# Mutations in a minibinder against an L,D-TPase catalytic domain-containing protein

The target was a bacterial L,D-TPase catalytic domain-containing protein.

Target sequence: MPTRRSVPPLLAGAILLAAQALPAGPALARELVEAPLPYRPGTIVIRTGERRLYFVQAPGLAIRYSVAVGKAGKQWRGVKYVEELQVDPAWSPPASVKRDMPSLPDVIPGGSPRNPMGARVIGLGPGGEYAIHGTNRPGTIGSAASYGCFRMHNHDVVDLYARVRLGTPVIVMP

Starting minibinder: MFDEIFEEVLKNREVSSPEEAAEQYQIYKKILKKNGASKEDIKFLRQIVEHVYREANGKKILRLKD

This is the structural model for those sequences.
């Protein structure tokens, strides 16, 4: 009995590996995709189950970004609007963070590698508690790691920031 | 769970008065409640009805009553 009956050829394995490598890298920052219907151009749609953010660019067309989302128990659903836009924001740790890490300064300057907001903040309202922002921890992008804000690679949030304005609708769903 | 209803609301850009928006909200709220919807489902329904009205009617803000 030939030994090839039980083992697939190396060429078949190599073809499968090459096919997986060609279509997409695992850390694609942004991608032009078919828009999720039924949203109008200028709308942000965040699918927390996918860990993706869509900016609807035109009818039928969106830019898709990877995001970190809230960890279990911290994810939420709703409609918000962009209320605040900041470039290289300073960050003031909230009281709960300072209680856990009392040596943190009251303010971390914008542009600092210690600043968890990264390059941009797109603040969401009403409520003021959530934002889309950059990060100093890019390894968390694509995971469920936050307390409810949405983290993006800094180059992605810079790109998105140029497309949004005050009042841009943000629809968050699983 | 109620994604088809939410998508139908999001598609409806022909609601031109607060009274029509309120009627649509109450109809879908009743359907959701009969089918076991949570308070969070009902809150989301209200938000998307208000959003669609705002987009369809020159950014006029609507506040729906429960």

All structures and binding effects here were computed rather than measured, and may be mistaken.

## Phe6Asn + Phe44Val

In the starting binder, the first parent, Phe6 on helix 1 grazed target Arg77, while Phe44 on helix 3 lay against target Arg77, Gly78, Ile171 and Met173. With Phe6Asn + Phe44Val, predicted binding went down. The mutant could not be placed reliably on the target. Valine may have been too small to cover the ring's patch, though either mutation could have been responsible.

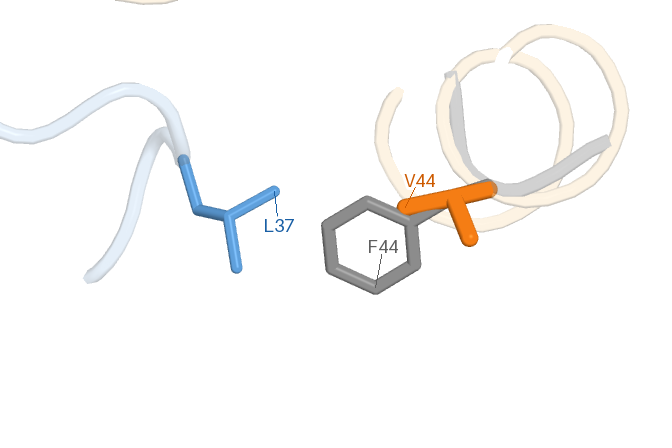
Phe44Val near target Leu37, with the parent overlaid on the new pose (old side chain gray, new one orange, target residues blue). Dashes in these pictures mark polar contacts in a single prediction; the text goes by what most predictions agree on, which may be fewer bonds.

## Phe44His + Ile48Met

Phe44His + Ile48Met replaced the same ring along with Ile48, which brushed target Val79 one turn further on. Binding was computed for the pair, which hurt it. No trustworthy pose emerged; the more polar histidine perhaps suited the partly hydrophobic patch poorly.

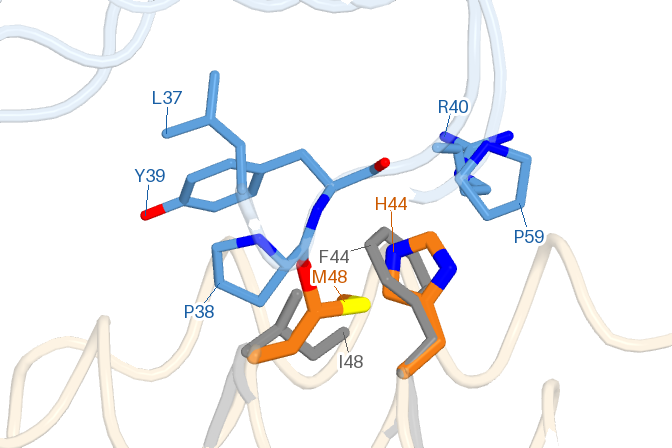
Phe44His + Ile48Met with target Leu37, Pro38, Tyr39, Arg40 and Pro59, the parent overlaid on the new pose.

## Phe44Arg + Ile48Val

Phe44Arg + Ile48Val put a charge in place of that ring and shortened the side chain beside target Val79. This was expected to weaken binding. The pose was uncertain, so repulsion from target Arg77 remained only a plausible explanation.

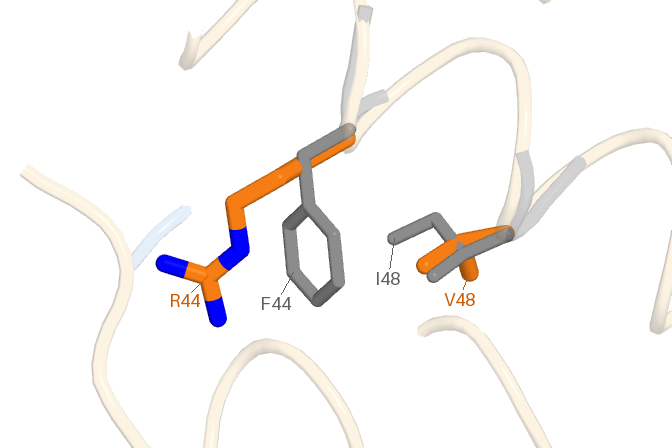
Phe44Arg + Ile48Val, the parent overlaid on the new pose, with no target residue close enough to draw.

## Phe6Tyr

Phe6Tyr added a hydroxyl to the ring that grazed target Arg77. Predicted binding went up, and this mutant became the parent. Tyr6 itself still hardly reached the target, but binder Glu7 now rested on target Pro38, and the backbone of binder Glu40 hydrogen-bonded to target Arg77. The benefit may have come indirectly, from how the binder sat.

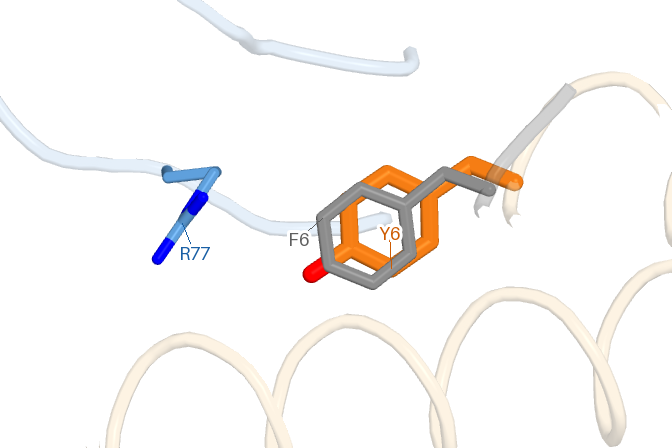
Phe6Tyr beside target Arg77.

## Arg54Val

Arg54Val shortened a helix 3 side chain that lay against target Tyr81. When binding was modelled, the mutation hurt it. Val54 kept no stable contact, probably because it lacked the reach to meet the aromatic ring.

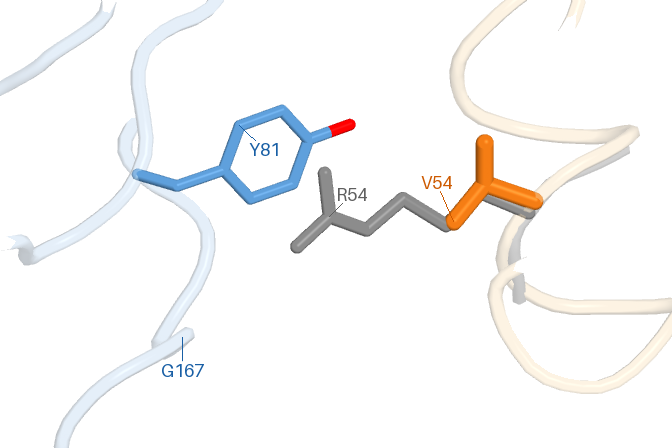
Arg54Val with target Tyr81 and Gly167.

## Arg13Glu + Glu55Lys

Arg13Glu + Glu55Lys reversed charges around target Arg40. The binder's loop residue Arg13 leaned on it despite their like charge, while Glu55 on helix 3 touched it and offered a backbone hydrogen bond. The swap was expected to weaken binding greatly. No dependable pose remained. Lys55 may have introduced a repulsion that outweighed any relief at position 13.

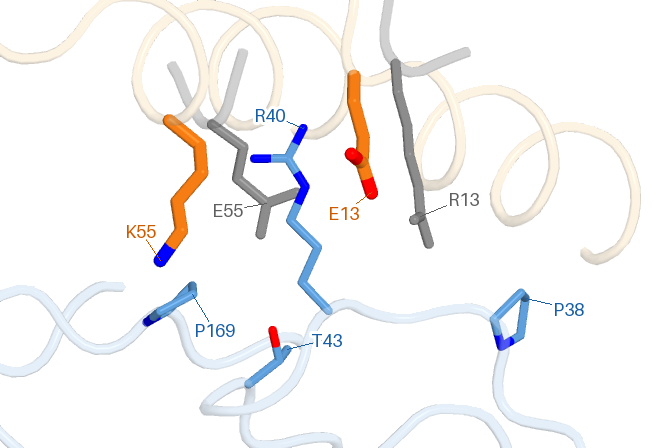
Arg13Glu + Glu55Lys with target Pro38, Arg40, Thr43 and Pro169.

## Arg13Asp + Phe44Asp

Arg13Asp + Phe44Asp put acids in place of the arginine beside target Arg40 and the ring over target Ile171 and Met173. Predicted binding fell steeply, and the binder's placement became uncertain. Trading a broad hydrophobic surface for a small carboxylate seemed the likelier cause, although the mutations were not separated.

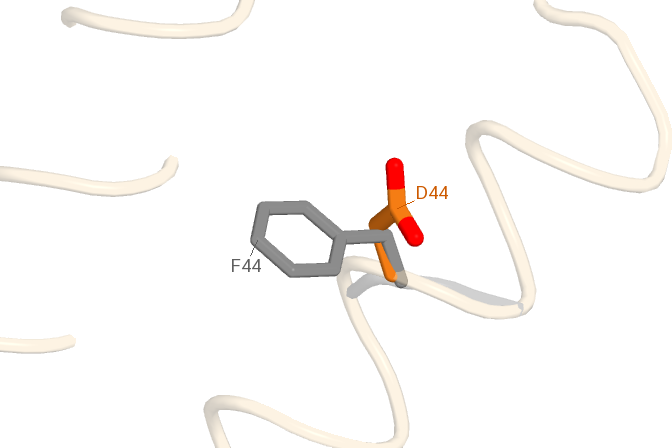
Phe44Asp, the parent overlaid on the new pose, with no target residue within drawing range.

## Leu10Ser + Asp41Leu + Phe44Tyr + Gln47Tyr

Leu10Ser + Asp41Leu + Phe44Tyr + Gln47Tyr changed Phe44 and much else. Binder Leu10 had nestled against target Pro38 and Tyr39, Asp41 had formed a salt bridge with target Arg77, and Gln47 had covered target Gly78 and Val79, hydrogen-bonding to the latter's backbone. Binding was computed for the set, which hurt it badly. Without a reliable pose, lost packing and lost polar bonds were both possible causes.

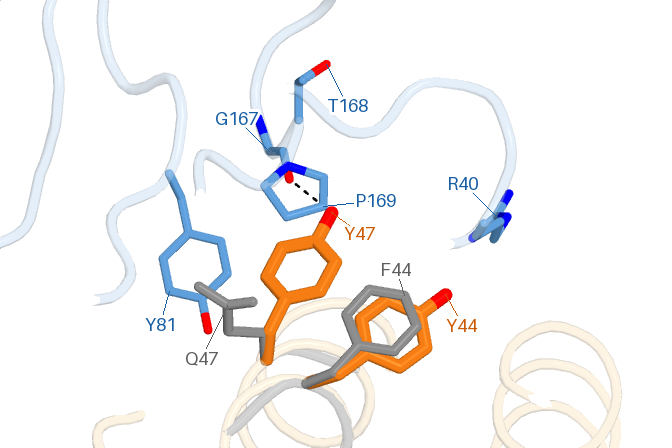
Phe44Tyr + Gln47Tyr with target Arg40, Tyr81, Gly167, Thr168 and Pro169, the parent overlaid on the new pose.

## Arg54His

Arg54His exchanged the arginine on target Tyr81 for a compact ring. It was expected to weaken binding. His54 held no lasting contact, and the contacts of binder Glu7 and Glu40 that had arrived with Tyr6 disappeared. As with valine, insufficient reach was a reasonable inference.

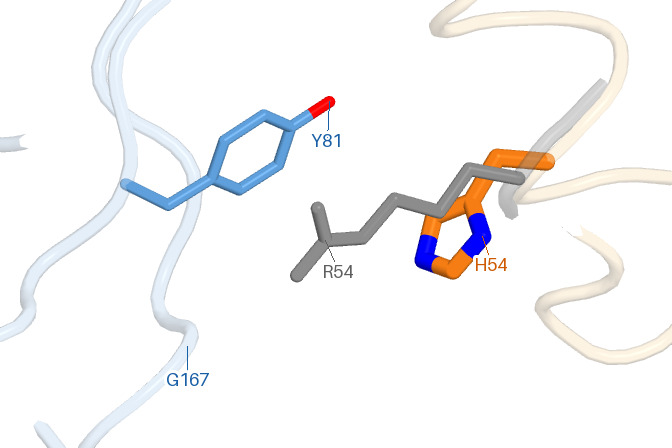
Arg54His with target Tyr81 and Gly167.

## Gln47Glu + Lys59Gly

Gln47Glu + Lys59Gly turned the amide over target Gly78 and Val79 into an acid and removed a loop lysine that had no regular partner on the target. Predicted binding rose sharply, and both mutations were carried forward. Glu47 retained the packing and backbone hydrogen bond with target Val79 but left Gly78; Gly59 stayed out of contact. A carboxylate can accept a stronger hydrogen bond from a backbone NH, and both mutations made the binder more negative, which may have suited this arginine-bearing site.

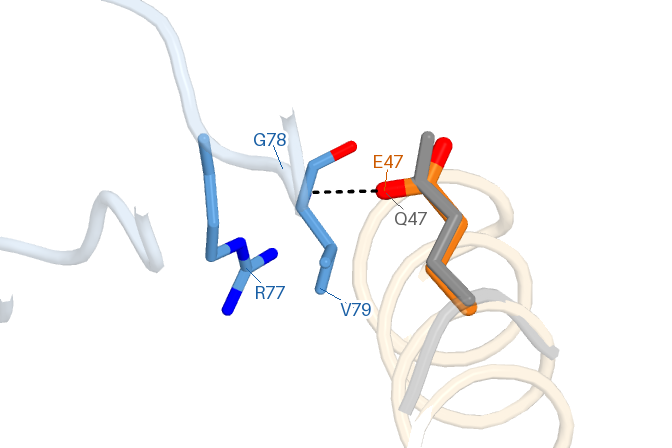
Gln47Glu with target Arg77, Gly78 and Val79.

## Asp3Glu + Glu40Asp

Asp3Glu + Glu40Asp lengthened a helix 1 acid paired with target Arg47 and shortened a helix 3 acid that now only skimmed target Arg77. Binding was modelled for the pair, which helped it, giving a new parent. Glu3 kept its salt bridge, and Asp40 gained one to target Arg77. The shorter acid perhaps positioned its charge better, though Glu3 could also have contributed.

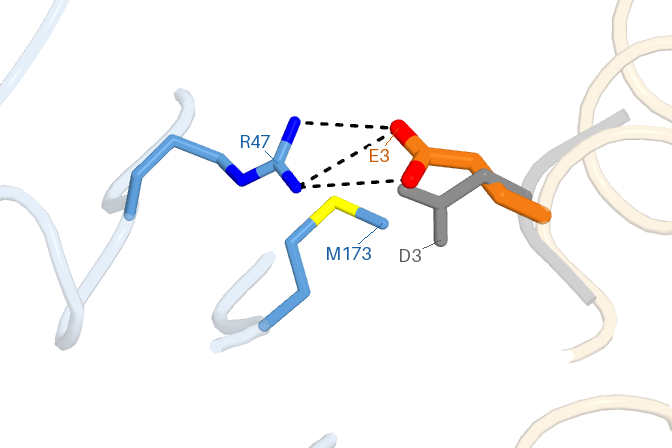
Asp3Glu with target Arg47 and Met173.

## Leu10Trp + Ala56Gln

Leu10Trp + Ala56Gln enlarged both the leucine on target Pro38 and Tyr39 and a helix 3 alanine just within reach of target Arg40. This was expected to weaken binding severely. Trp10 lay on target Arg40 instead, and Gln56 found no steady partner. Binder Tyr6 took over target Pro38 and Tyr39, while binder Lys11 and Arg13 lost their contacts with target Pro38 and Arg40, suggesting that the bulky indole had shifted helix 1.

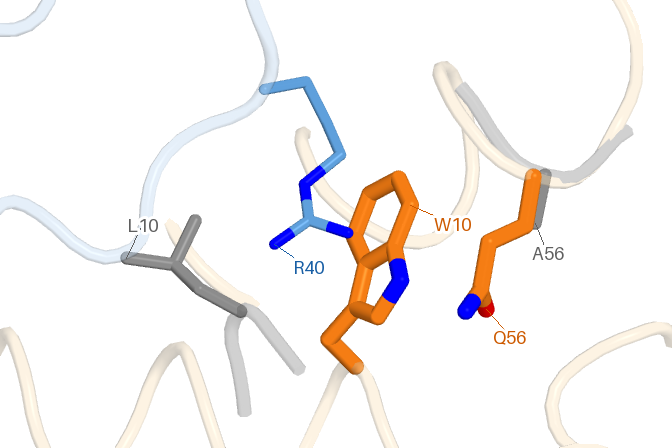
Leu10Trp + Ala56Gln with target Arg40, the parent overlaid on the new pose.

## Asp40Glu + Glu47Gln

Asp40Glu + Glu47Gln restored the starting residues at the salt bridge to target Arg77 and the hydrogen bond to target Val79. Predicted binding dropped. Glu40 offered a backbone hydrogen bond in place of the bridge, while Gln47 kept its hold on target Val79 and regained Gly78. That supported the value of Asp40 and Glu47 together, without separating their shares.

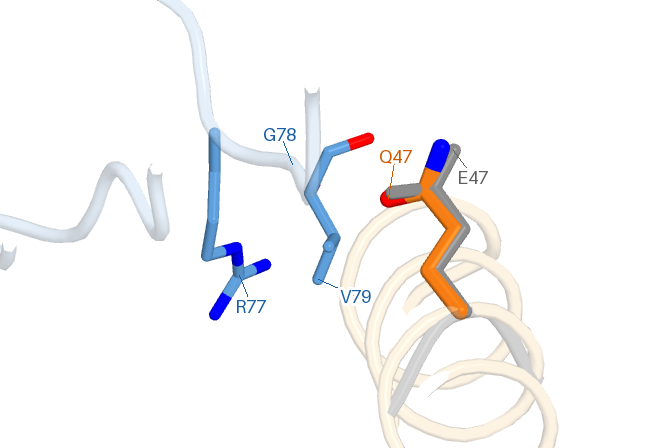
Glu47Gln with target Arg77, Gly78 and Val79.

## Leu10Tyr + Arg54Ala

Leu10Tyr + Arg54Ala altered the residues lying on target Pro38 and Tyr39 and on target Tyr81, respectively. Binding was computed for this combination, which hurt it greatly. Tyr10 preserved the packing and added a hydrogen bond to the backbone of target Arg40, but Ala54 lost touch with the target. That loss echoed Val54 and His54, although a cost from the larger Tyr10 could not be excluded.

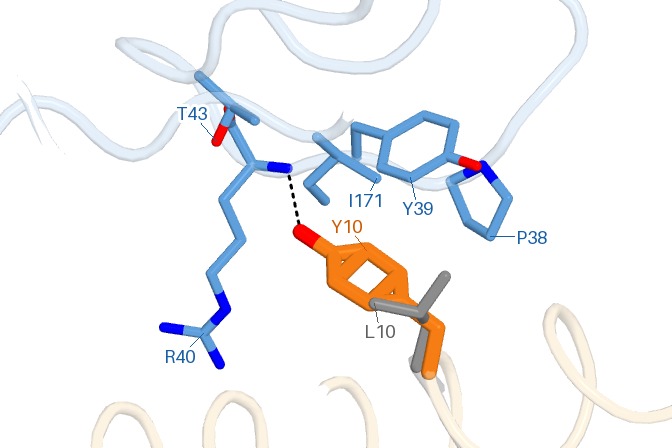
Leu10Tyr with target Pro38, Tyr39, Arg40, Thr43 and Ile171.

## Glu7Leu + Glu14Asp + Glu20Ala + Gln24Leu

In Glu7Leu + Glu14Asp + Glu20Ala + Gln24Leu, only Glu7 had touched the target, lightly, at Leu37 and Pro38. Binder Glu14 in a loop and Glu20 and Gln24 on helix 2 had no persistent contacts. The set was expected to improve binding, and it became the parent. Leu7 settled on target Pro38, the other new residues stayed clear, and binder Glu55 exchanged its backbone hydrogen bond to target Arg40 for a salt bridge. Leucine against the nonpolar proline ring was a plausible contributor, but was never tested alone.

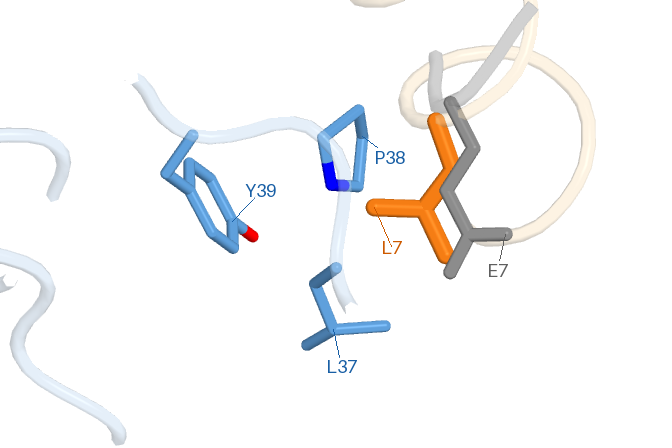
Glu7Leu with target Leu37, Pro38 and Tyr39.

## Ser16Lys + Leu32Met

Ser16Lys + Leu32Met changed a loop residue and a helix 2 residue, neither engaged with the target. Predicted binding stayed about where it was, and the parent was retained. The new side chains also made no stable contact, which probably explained the indifference.

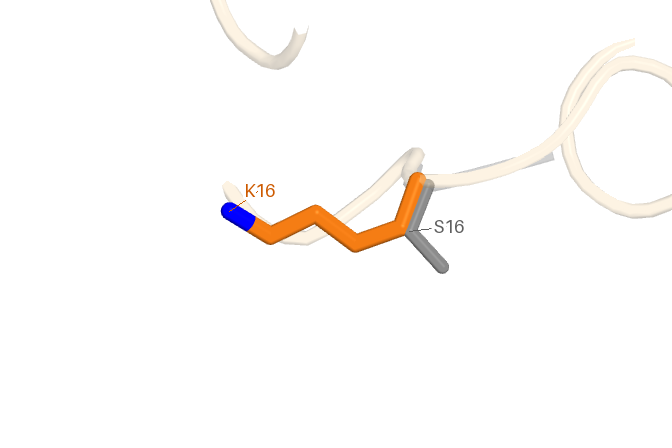
Ser16Lys, with no target residue near enough to show.

## Leu7Tyr + Phe44His

Leu7Tyr + Phe44His replaced the leucine on target Pro38 and the ring then covering target Arg77, Gly78 and Met173. When binding was modelled, the pair hurt it severely. As with the earlier His44 mutant, no convincing pose was found, consistent with a preference for phenylalanine, though Tyr7 may have added to the damage.

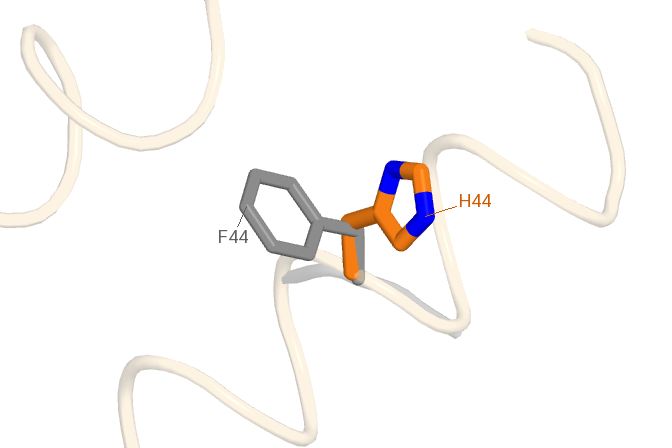
Phe44His, the parent overlaid on the new pose, with no target residue close enough to appear.

## His51Phe + Arg54Leu

His51Phe + Arg54Leu made helix 3 more hydrophobic. Binder His51 had touched target Val79 and Pro169 and hydrogen-bonded to target Tyr81, on which Arg54 also lay. The pair was expected to weaken binding greatly. Phe51 spread across target Val79, Tyr81, Pro169 and Ile171, Leu54 still reached Tyr81, and binder Asp40 gained a backbone hydrogen bond to target Arg77. The extra contact apparently could not replace the histidine's hydrogen bond, the arginine's charged group near the aromatic ring, or both.

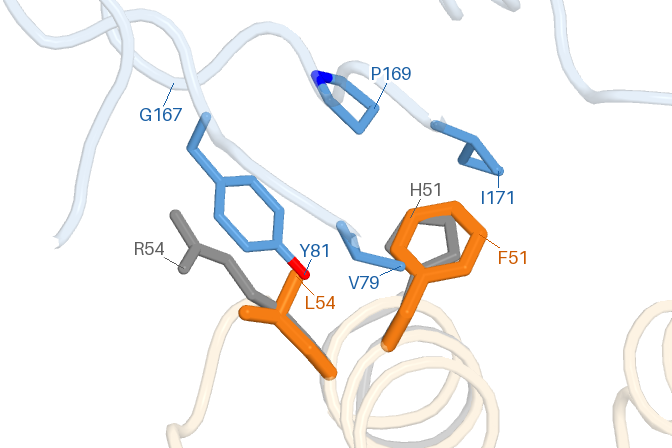
His51Phe + Arg54Leu with target Val79, Tyr81, Gly167, Pro169 and Ile171.

## The final design and what the predictions favored

The best design carried Asp3Glu + Phe6Tyr + Glu7Leu + Glu14Asp + Glu20Ala + Gln24Leu + Glu40Asp + Gln47Glu + Lys59Gly. It was predicted to bind far better than the start, with a confidently modelled interface.

Final sequence: MFEEIYLEVLKNRDVSSPEAAAELYQIYKKILKKNGASKDDIKFLREIVEHVYREANGGKILRLKD

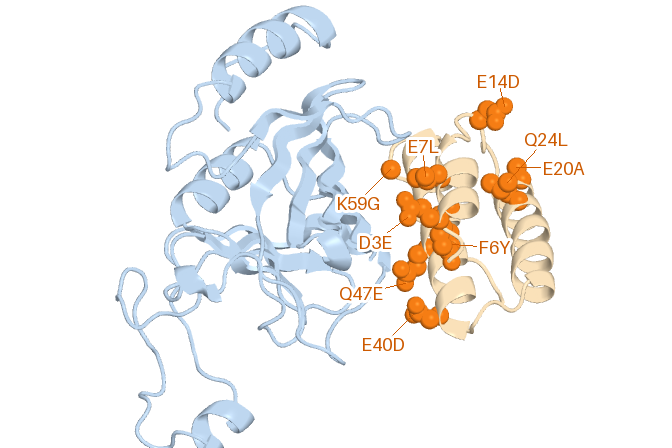
The final complex, with the target pale blue, the binder pale orange and side chains that differ from the start as orange spheres.

On binder helix 1, the predictions favored leucines at positions 7 and 10, with Leu7 and Lys11 on target Pro38 and Leu10 spanning Pro38 and Tyr39. Tyrosine was preferred to phenylalanine at position 6 despite little direct contact. On helix 3, they favored a nonpolar ring, Phe44, over target Arg77, Gly78 and Met173; a hydrogen-bond acceptor, Glu47, at the backbone of target Val79, with Ile48 alongside; and a hydrogen-bonding His51 and a long Arg54 at target Tyr81. Acids met the target's arginines: binder Glu3 paired with Arg47, binder Asp40 and Asp41 with Arg77, and binder Glu55 with Arg40, on which binder Arg13 also rested.

The clearest thing to avoid was a shorter side chain at binder position 54, where single mutations lowered predicted binding. On the evidence of combined mutations only, the predictions also disfavored replacing Phe44, putting serine or a large aromatic at position 10, reversing the charges around target Arg40, and trading the polar partners of target Tyr81 for purely hydrophobic ones.